# A helical minibinder against a peptidase M15A domain protein

We began with a 77-residue minibinder that laid two helices against a largely helical face of its target, a peptidase M15A C-terminal domain-containing protein.

Target sequence: MKTKDSSVETKFHPLLTSLLFSFDAMYRKWGGEITITSGSEHTTRHGKTSLHYATPACAVDTRIWDVIVSKGSLAGTIIHAQEQYEALLVMRDLFCKREGIPSSWIDVILEKDHIHTEYQPKREGS

Starting design: SLKRRKKAVIIVLPFFYDQMEDYEEEEAAAGGDYDLLARIAERKEFLADLIKLAEAELKSLEKKEAASGGDDDEEEQ

Structure prediction before any mutation:
Amino acid sequence: MKTKDSSVETKFHPLLTSLLFSFDAMYRKWGGEITITSGSEHTTRHGKTSLHYATPACAVDTRIWDVIVSKGSLAGTIIHAQEQYEALLVMRDLFCKREGIPSSWIDVILEKDHIHTEYQPKREGS
Amino acid sequence: SLKRRKKAVIIVLPFFYDQMEDYEEEEAAAGGDYDLLARIAERKEFLADLIKLAEAELKSLEKKEAASGGDDDEEEQ
Repeated sequence: MKTKDSSVETKFHPLLTSLLFSFDAMYRKWGGEITITSGSEHTTRHGKTSLHYATPACAVDTRIWDVIVSKGSLAGTIIHAQEQYEALLVMRDLFCKREGIPSSWIDVILEKDHIHTEYQPKREGS
Repeated sequence: SLKRRKKAVIIVLPFFYDQMEDYEEEEAAAGGDYDLLARIAERKEFLADLIKLAEAELKSLEKKEAASGGDDDEEEQ
């Protein structure tokens, strides 16, 4: 797992960090890695109520460039942005089942230039 | 859609199988290190649970496709 450059800050909620490690593990088996394009850094690029601006940050943007699989049983295939997104939705669901939390607490959203992932619990004390 | 979800599960499952092979290689390389072997065994057990969940979902998606008549998987030319 890496950042696109030194401007990206990675001060995330622990559960979001664990999710990102699960995502990165899958990319690394493909022969790539997660690249964080936006994290906790304070900018004006996001809306005022953005979860990127929570403390610790509860949102992260990751790169969607084609992944050319170099390792494993899928070697030689190309995984495009839509397929990456759909795979991350599966990983999100399995992660939520493992952690005992509702899938509705984690949104994975395919945007124009990245995948946006955010953690927002919907109820207290459960 | 059902087609996209099924395809995504099919893409994720090989990652789990490949990771299980890596744990088996780590076991073989661990020698008699009981602490390392115990940690690998815990990771394998957890991964086996994820595999069961993913395989169960794949079966469920196949049932849903069959119930909907199967037309959805003919759209690719």

The binder's first helix did most of the work, setting Val9, Val12, Phe15 and Phe16 against a nonpolar patch around the target's Met26, Ala87, Val90, Met91 and Leu94. Along the rim, binder Arg5, Lys7 and Asp22 formed salt bridges with the target's Asp93, Glu83 and Lys29, respectively. The second helix reached the target's Leu94, Lys97 and Arg98.

Every structure and binding outcome here was computed, not measured. Each variant was compared with the template, the best design up to that point. Substitutions always refer to the binder and came in pairs, so neither could be judged alone.

## Val12Thr/Asp22Gly

Val12Thr/Asp22Gly lowered predicted affinity. Val12 had rested on the target's Ala87, Val90 and Met91, while Asp22 paired with its Lys29. No reliable pose emerged, but a hydroxyl in that greasy patch and a missing salt bridge were both plausible costs.

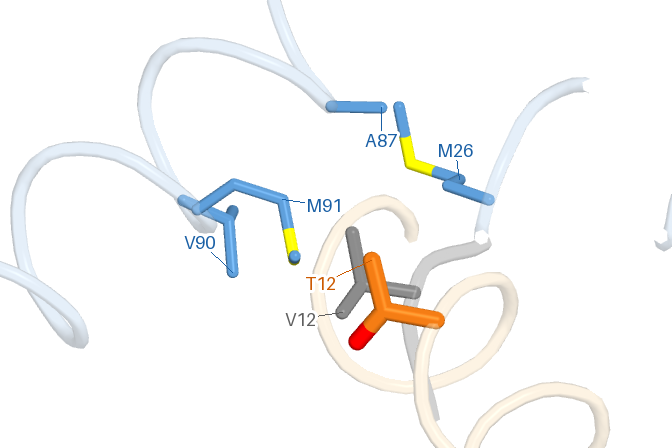
Val12Thr near target Ala87, Val90 and Met91, with the old side chain gray, the new one orange and target residues blue. The close-ups each come from a single predicted structure, whose polar contacts are dashed; a bond that most other predictions lack is treated as absent in the text.

## Phe15Trp/Gln19Ala

With Phe15Trp/Gln19Ala, predicted affinity was much lower. Phe15 had sat among the target's Ala25, Met26, Lys29 and Met91, and Gln19 also met Lys29. The new placement was uncertain; tryptophan may have been too bulky, or alanine too short.

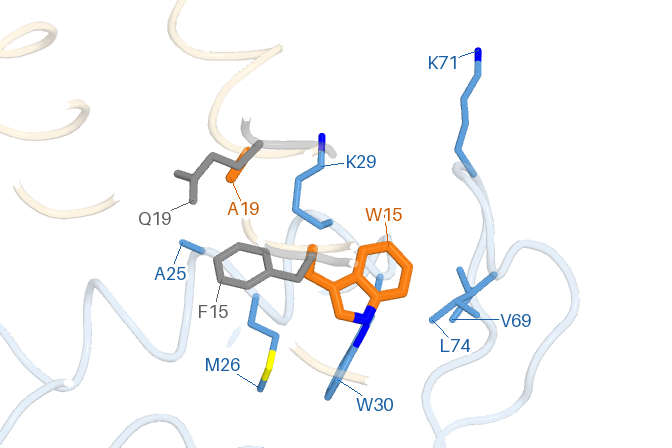
Phe15Trp/Gln19Ala beside target Ala25, Met26, Lys29 and Trp30.

## Asp18Gln/Asp22Glu

Predicted affinity fell for Asp18Gln/Asp22Glu, and the pose was unresolved. Asp18 had only grazed the target's Gly72 and Ser73. Glu22 kept the charge that had paired with target Lys29, so perhaps side-chain length mattered, or the charge lost at position 18.

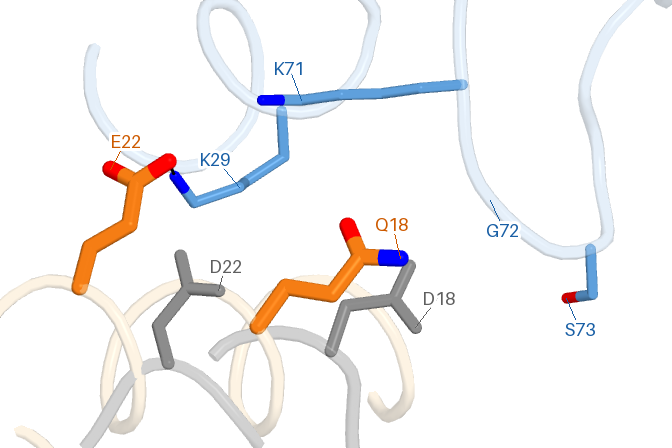
Asp18Gln/Asp22Glu with target Lys29, Gly72 and Ser73.

## Arg5Ala/Phe46Gly

Arg5Ala/Phe46Gly also gave lower predicted affinity. It removed Arg5's reach to the target's Val90 and Asp93, and the ring that lay against its Arg98. Glycine could also have loosened the second helix, though no dependable structure was available to check.

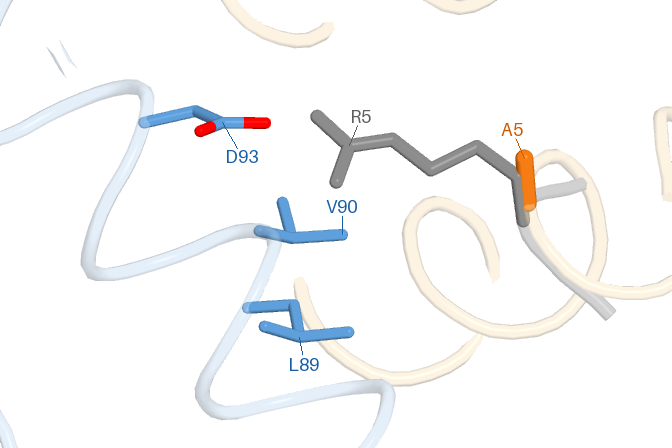
Arg5Ala near target Val90 and Asp93.

## Arg4Ser/Val9Phe

For Arg4Ser/Val9Phe, predicted affinity went down. Arg4 had leaned on the target's Glu86, and Val9 on its Val90. With the pose in doubt, we could only suspect that serine fell short or phenylalanine crowded the helices.

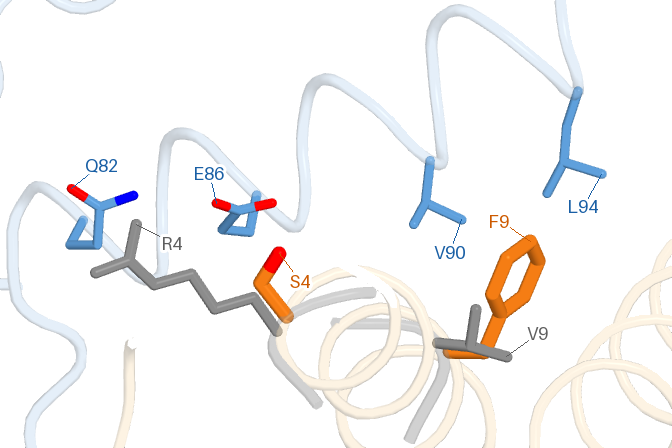
Arg4Ser/Val9Phe laid onto the earlier design's pose, with target Glu86 and Val90.

## Leu53Asp/Lys63Ala

Leu53Asp/Lys63Ala raised predicted affinity greatly and became the template. Leu53 had simply lain against the target's Lys97; aspartate kept that contact and added a salt bridge. Binder Ile11 also picked up target Glu83. Position 63 had no lasting target contact before or after, so charge pairing was the likelier explanation.

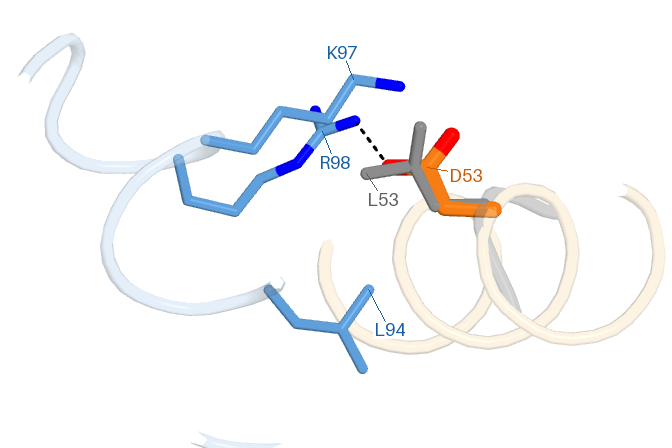
Leu53Asp beside target Leu94, Lys97 and Arg98.

## Asp18Glu/Gln19Gly

Predicted affinity dropped sharply with Asp18Glu/Gln19Gly. Both original residues had brushed the target's Lys29, and Asp18 its Gly72 and Ser73 too. Such light contacts hardly explained the loss, and the variant could not be placed reliably. Glycine may have destabilized the helix.

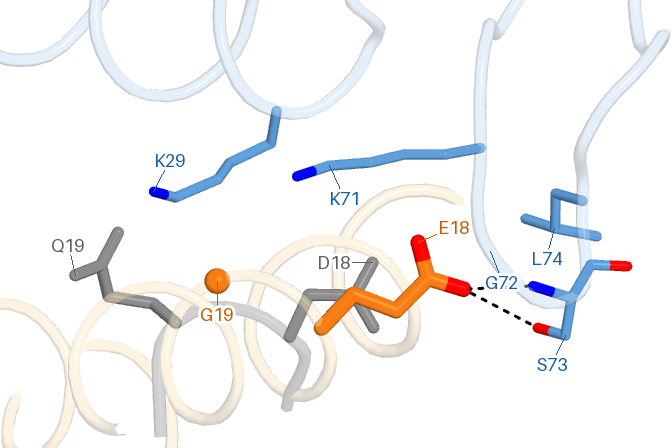
Asp18Glu/Gln19Gly near target Lys29, Gly72 and Ser73.

## Val12Ala/Gln77Leu

Val12Ala/Gln77Leu brought far lower predicted affinity and no trustworthy pose. Gln77, at the binder's tail, had no steady partner. Suspicion therefore fell on position 12, where alanine would cover less of the target's Ala87, Val90 and Met91.

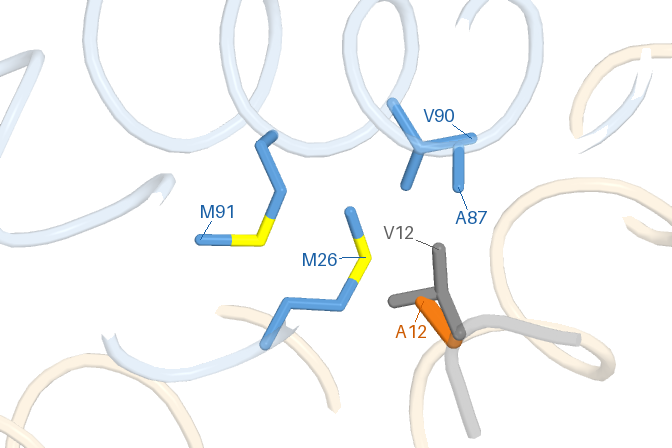
Val12Ala facing target Ala87, Val90 and Met91.

## Arg4Phe/Phe15Glu

After Arg4Phe/Phe15Glu, predicted affinity was much lower. The model settled on no clear arrangement, but the chemistry looked unfavorable: a positive charge was gone from beside the target's Glu86, and a carboxylate replaced the ring against its Met26 and Met91.

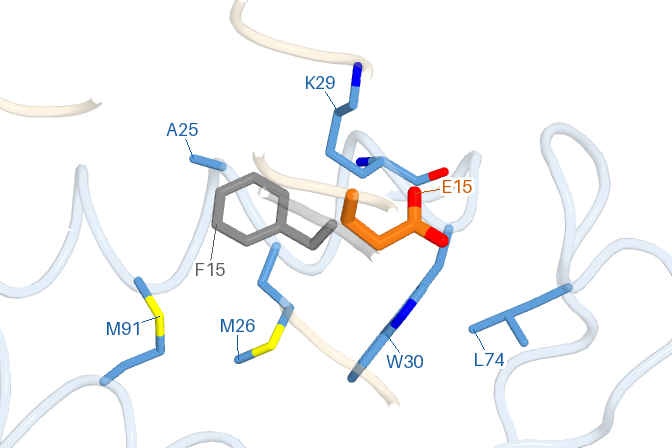
Phe15Glu among target Ala25, Met26, Lys29 and Met91.

## Arg5Thr/Asp49Gln

Arg5Thr/Asp49Gln cut predicted affinity steeply, leaving the binding mode uncertain. Asp49 had no persistent target contact, whereas Arg5 lay across the target's Val90 and paired with its Asp93. Short, neutral threonine presumably could not do both jobs.

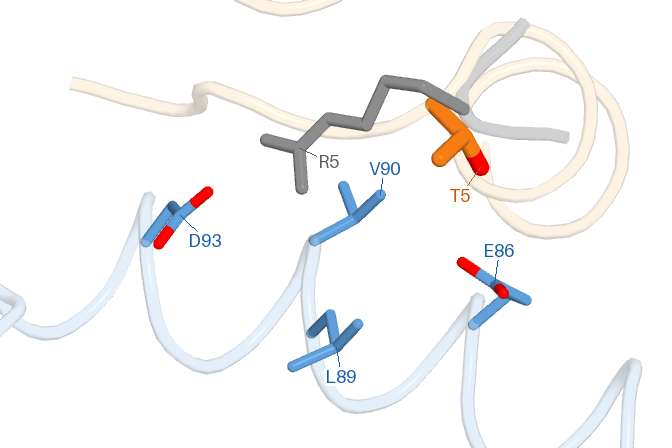
Arg5Thr laid onto the earlier design's pose, near target Val90 and Asp93.

## Phe15Tyr/Asp73Pro

Predicted affinity was higher for Phe15Tyr/Asp73Pro, which became the template. Tyrosine kept phenylalanine's contacts with the target's Ala25, Met26, Lys29 and Met91, and binder Gln19 gained a hydrogen bond to Lys29. That bond may have helped, since the binder's loop position 73 engaged the target in neither form.

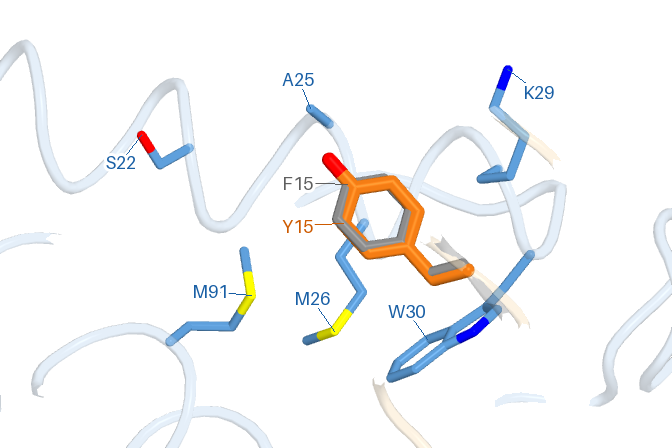
Phe15Tyr with target Ala25, Met26, Lys29 and Met91.

## Tyr15Leu/Asp53Gln

Tyr15Leu/Asp53Gln made predicted affinity far lower. Leucine kept the target's Met26 and Lys29 but traded Ala25 and Met91 for Trp30. Gln53 still touched target Lys97, yet lost the salt bridges that Asp53 had by then formed with Lys97 and Arg98. Neutralizing that charge was a likely cost.

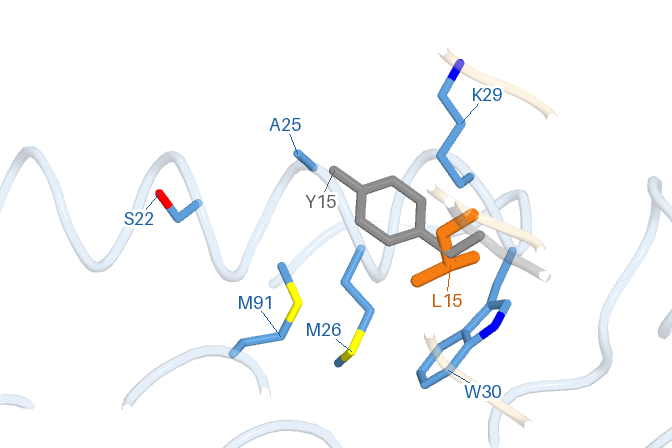
Tyr15Leu near target Met26, Lys29, Trp30 and Met91.

## Gln19Arg/Leu50Phe

A large fall in predicted affinity followed Gln19Arg/Leu50Phe. Arg19 lost glutamine's hydrogen bond and contact with target Lys29, perhaps through charge repulsion. Position 50 switched from the target's Arg98 to its Asp93, Leu94 and Lys97. Binder Arg5 and Val9 left target Val90, and Arg5's salt bridge broke, suggesting that the ring had intruded. New contacts from binder Arg4, Lys7 and Ile11 evidently did not compensate.

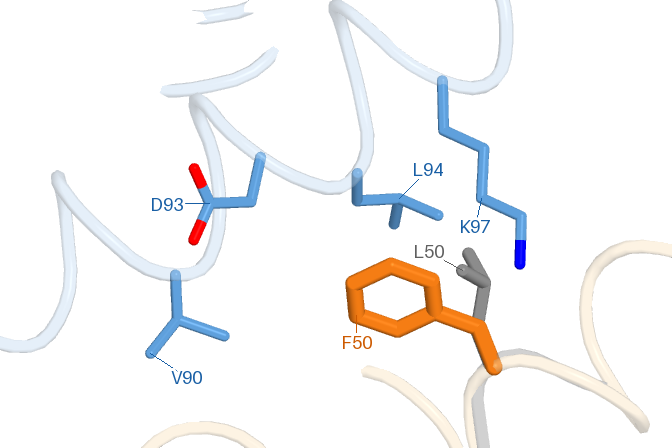
Leu50Phe with the old binder laid onto the new pose, beside target Asp93, Leu94 and Lys97.

## Arg5Asn/Asp53Phe

With Arg5Asn/Asp53Phe, predicted affinity plunged. Asn5 retained the target's Val90 but lost the salt bridge to Asp93, while Phe53 gave up Lys97 and Arg98 altogether. The binder shifted: its Ile11 reached the target's Trp30, Leu74 and Ile79, and its Val12 left Val90. The lost charge pairs had probably held it in register.

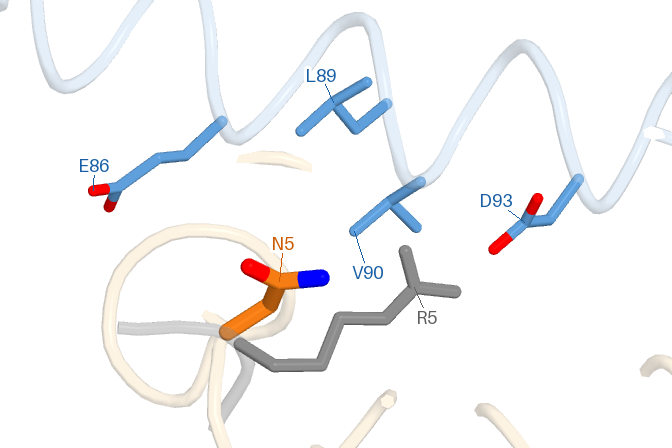
Arg5Asn near target Val90 and Asp93.

## Ile10Thr/Tyr15Val

Ile10Thr/Tyr15Val gave higher predicted affinity and became the template. Position 10 made no steady target contact either way, and binder Lys7 replaced Ile11 against target Glu83. Val15 traded the target's Ala25 and Met91 for Trp30, keeping Met26 and Lys29. These contacts did not explain the gain, but they matched leucine's, hinting that Asp53Gln had driven that earlier loss.

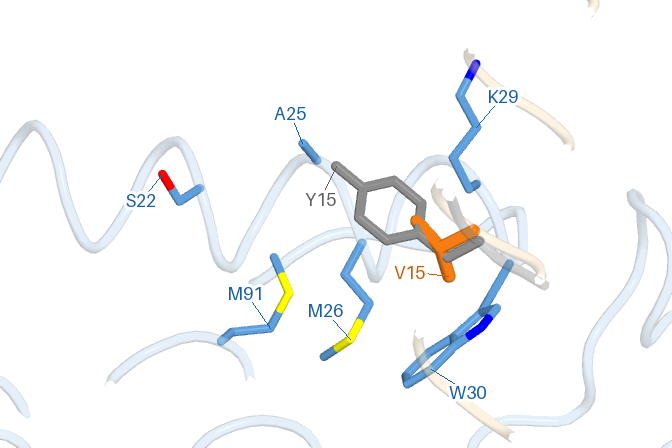
Tyr15Val beside target Met26, Lys29 and Trp30.

## Ala8Val/Asp18Asn

Predicted affinity was far lower for Ala8Val/Asp18Asn. Ala8 had touched the target's Glu86; valine also met Glu83 and Ala87. Asn18 lost the hydrogen bonds that Asp18 made in this template to target Ser73, including its backbone. The binder moved, gaining contacts through Arg4 and Lys7 but pulling Arg5 and Val9 off target Val90 and breaking the salt bridge to Asp93. Valine's bulk, the lost bonds or both could have been responsible.

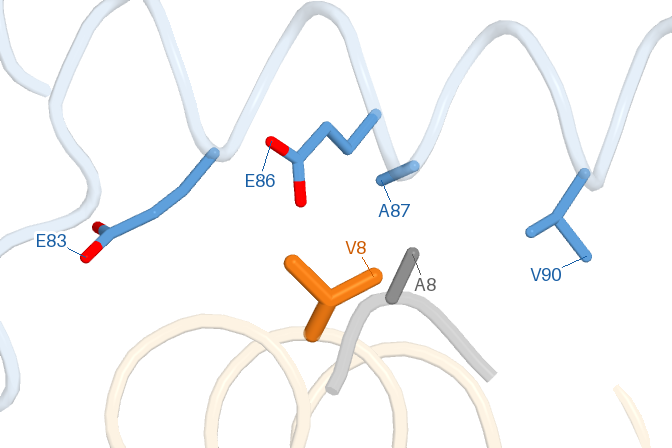
Ala8Val against target Glu83, Glu86 and Ala87.

## The final design and what the target wants

The best design carried Ile10Thr/Phe15Val/Leu53Asp/Lys63Ala/Asp73Pro. Its interface was confidently modelled, and its predicted affinity was far higher than at the start.

Final design: SLKRRKKAVTIVLPVFYDQMEDYEEEEAAAGGDYDLLARIAERKEFLADLIKDAEAELKSLEAKEAASGGDDPEEEQ

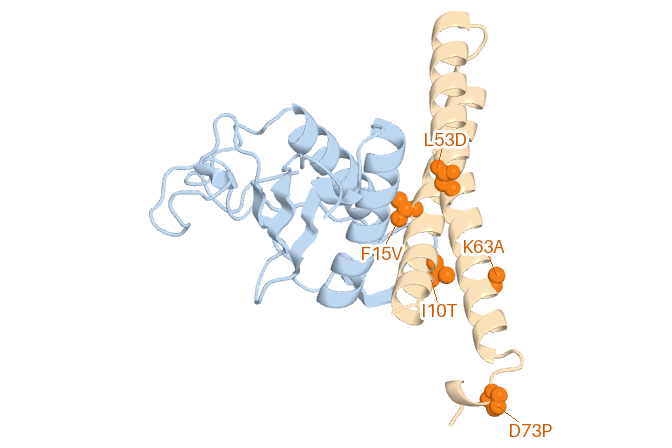
The final complex, with the target pale blue, the binder pale orange and side chains that differ from the start as orange spheres.

The predictions favor a closely fitted nonpolar center: binder Val9, Val12 and Phe16 over the target's Ala87, Val90, Met91 and Leu94, with a small Ala8 against its Glu86. Binder position 15, facing target Met26 and Lys29, accommodated valine, phenylalanine or tyrosine, so a ring appeared optional.

Around that center, they favor complementary charge: binder Arg5 with target Asp93, Lys7 with Glu83, Asp22 with Lys29, and Asp53 with Lys97. In the final model, binder Asp49 also paired with target Arg98, while Asp18 and Gln19 hydrogen-bonded to the target's Ser73 and Lys29.

With the caution that no substitution was tested alone, the predictions argue against neutralizing binder positions 5 and 53, shrinking position 12 or making it polar, adding bulk at 8, 9 or 50, placing tryptophan or glutamate at 15, replacing Asp18 or Gln19, and putting glycine in the helices.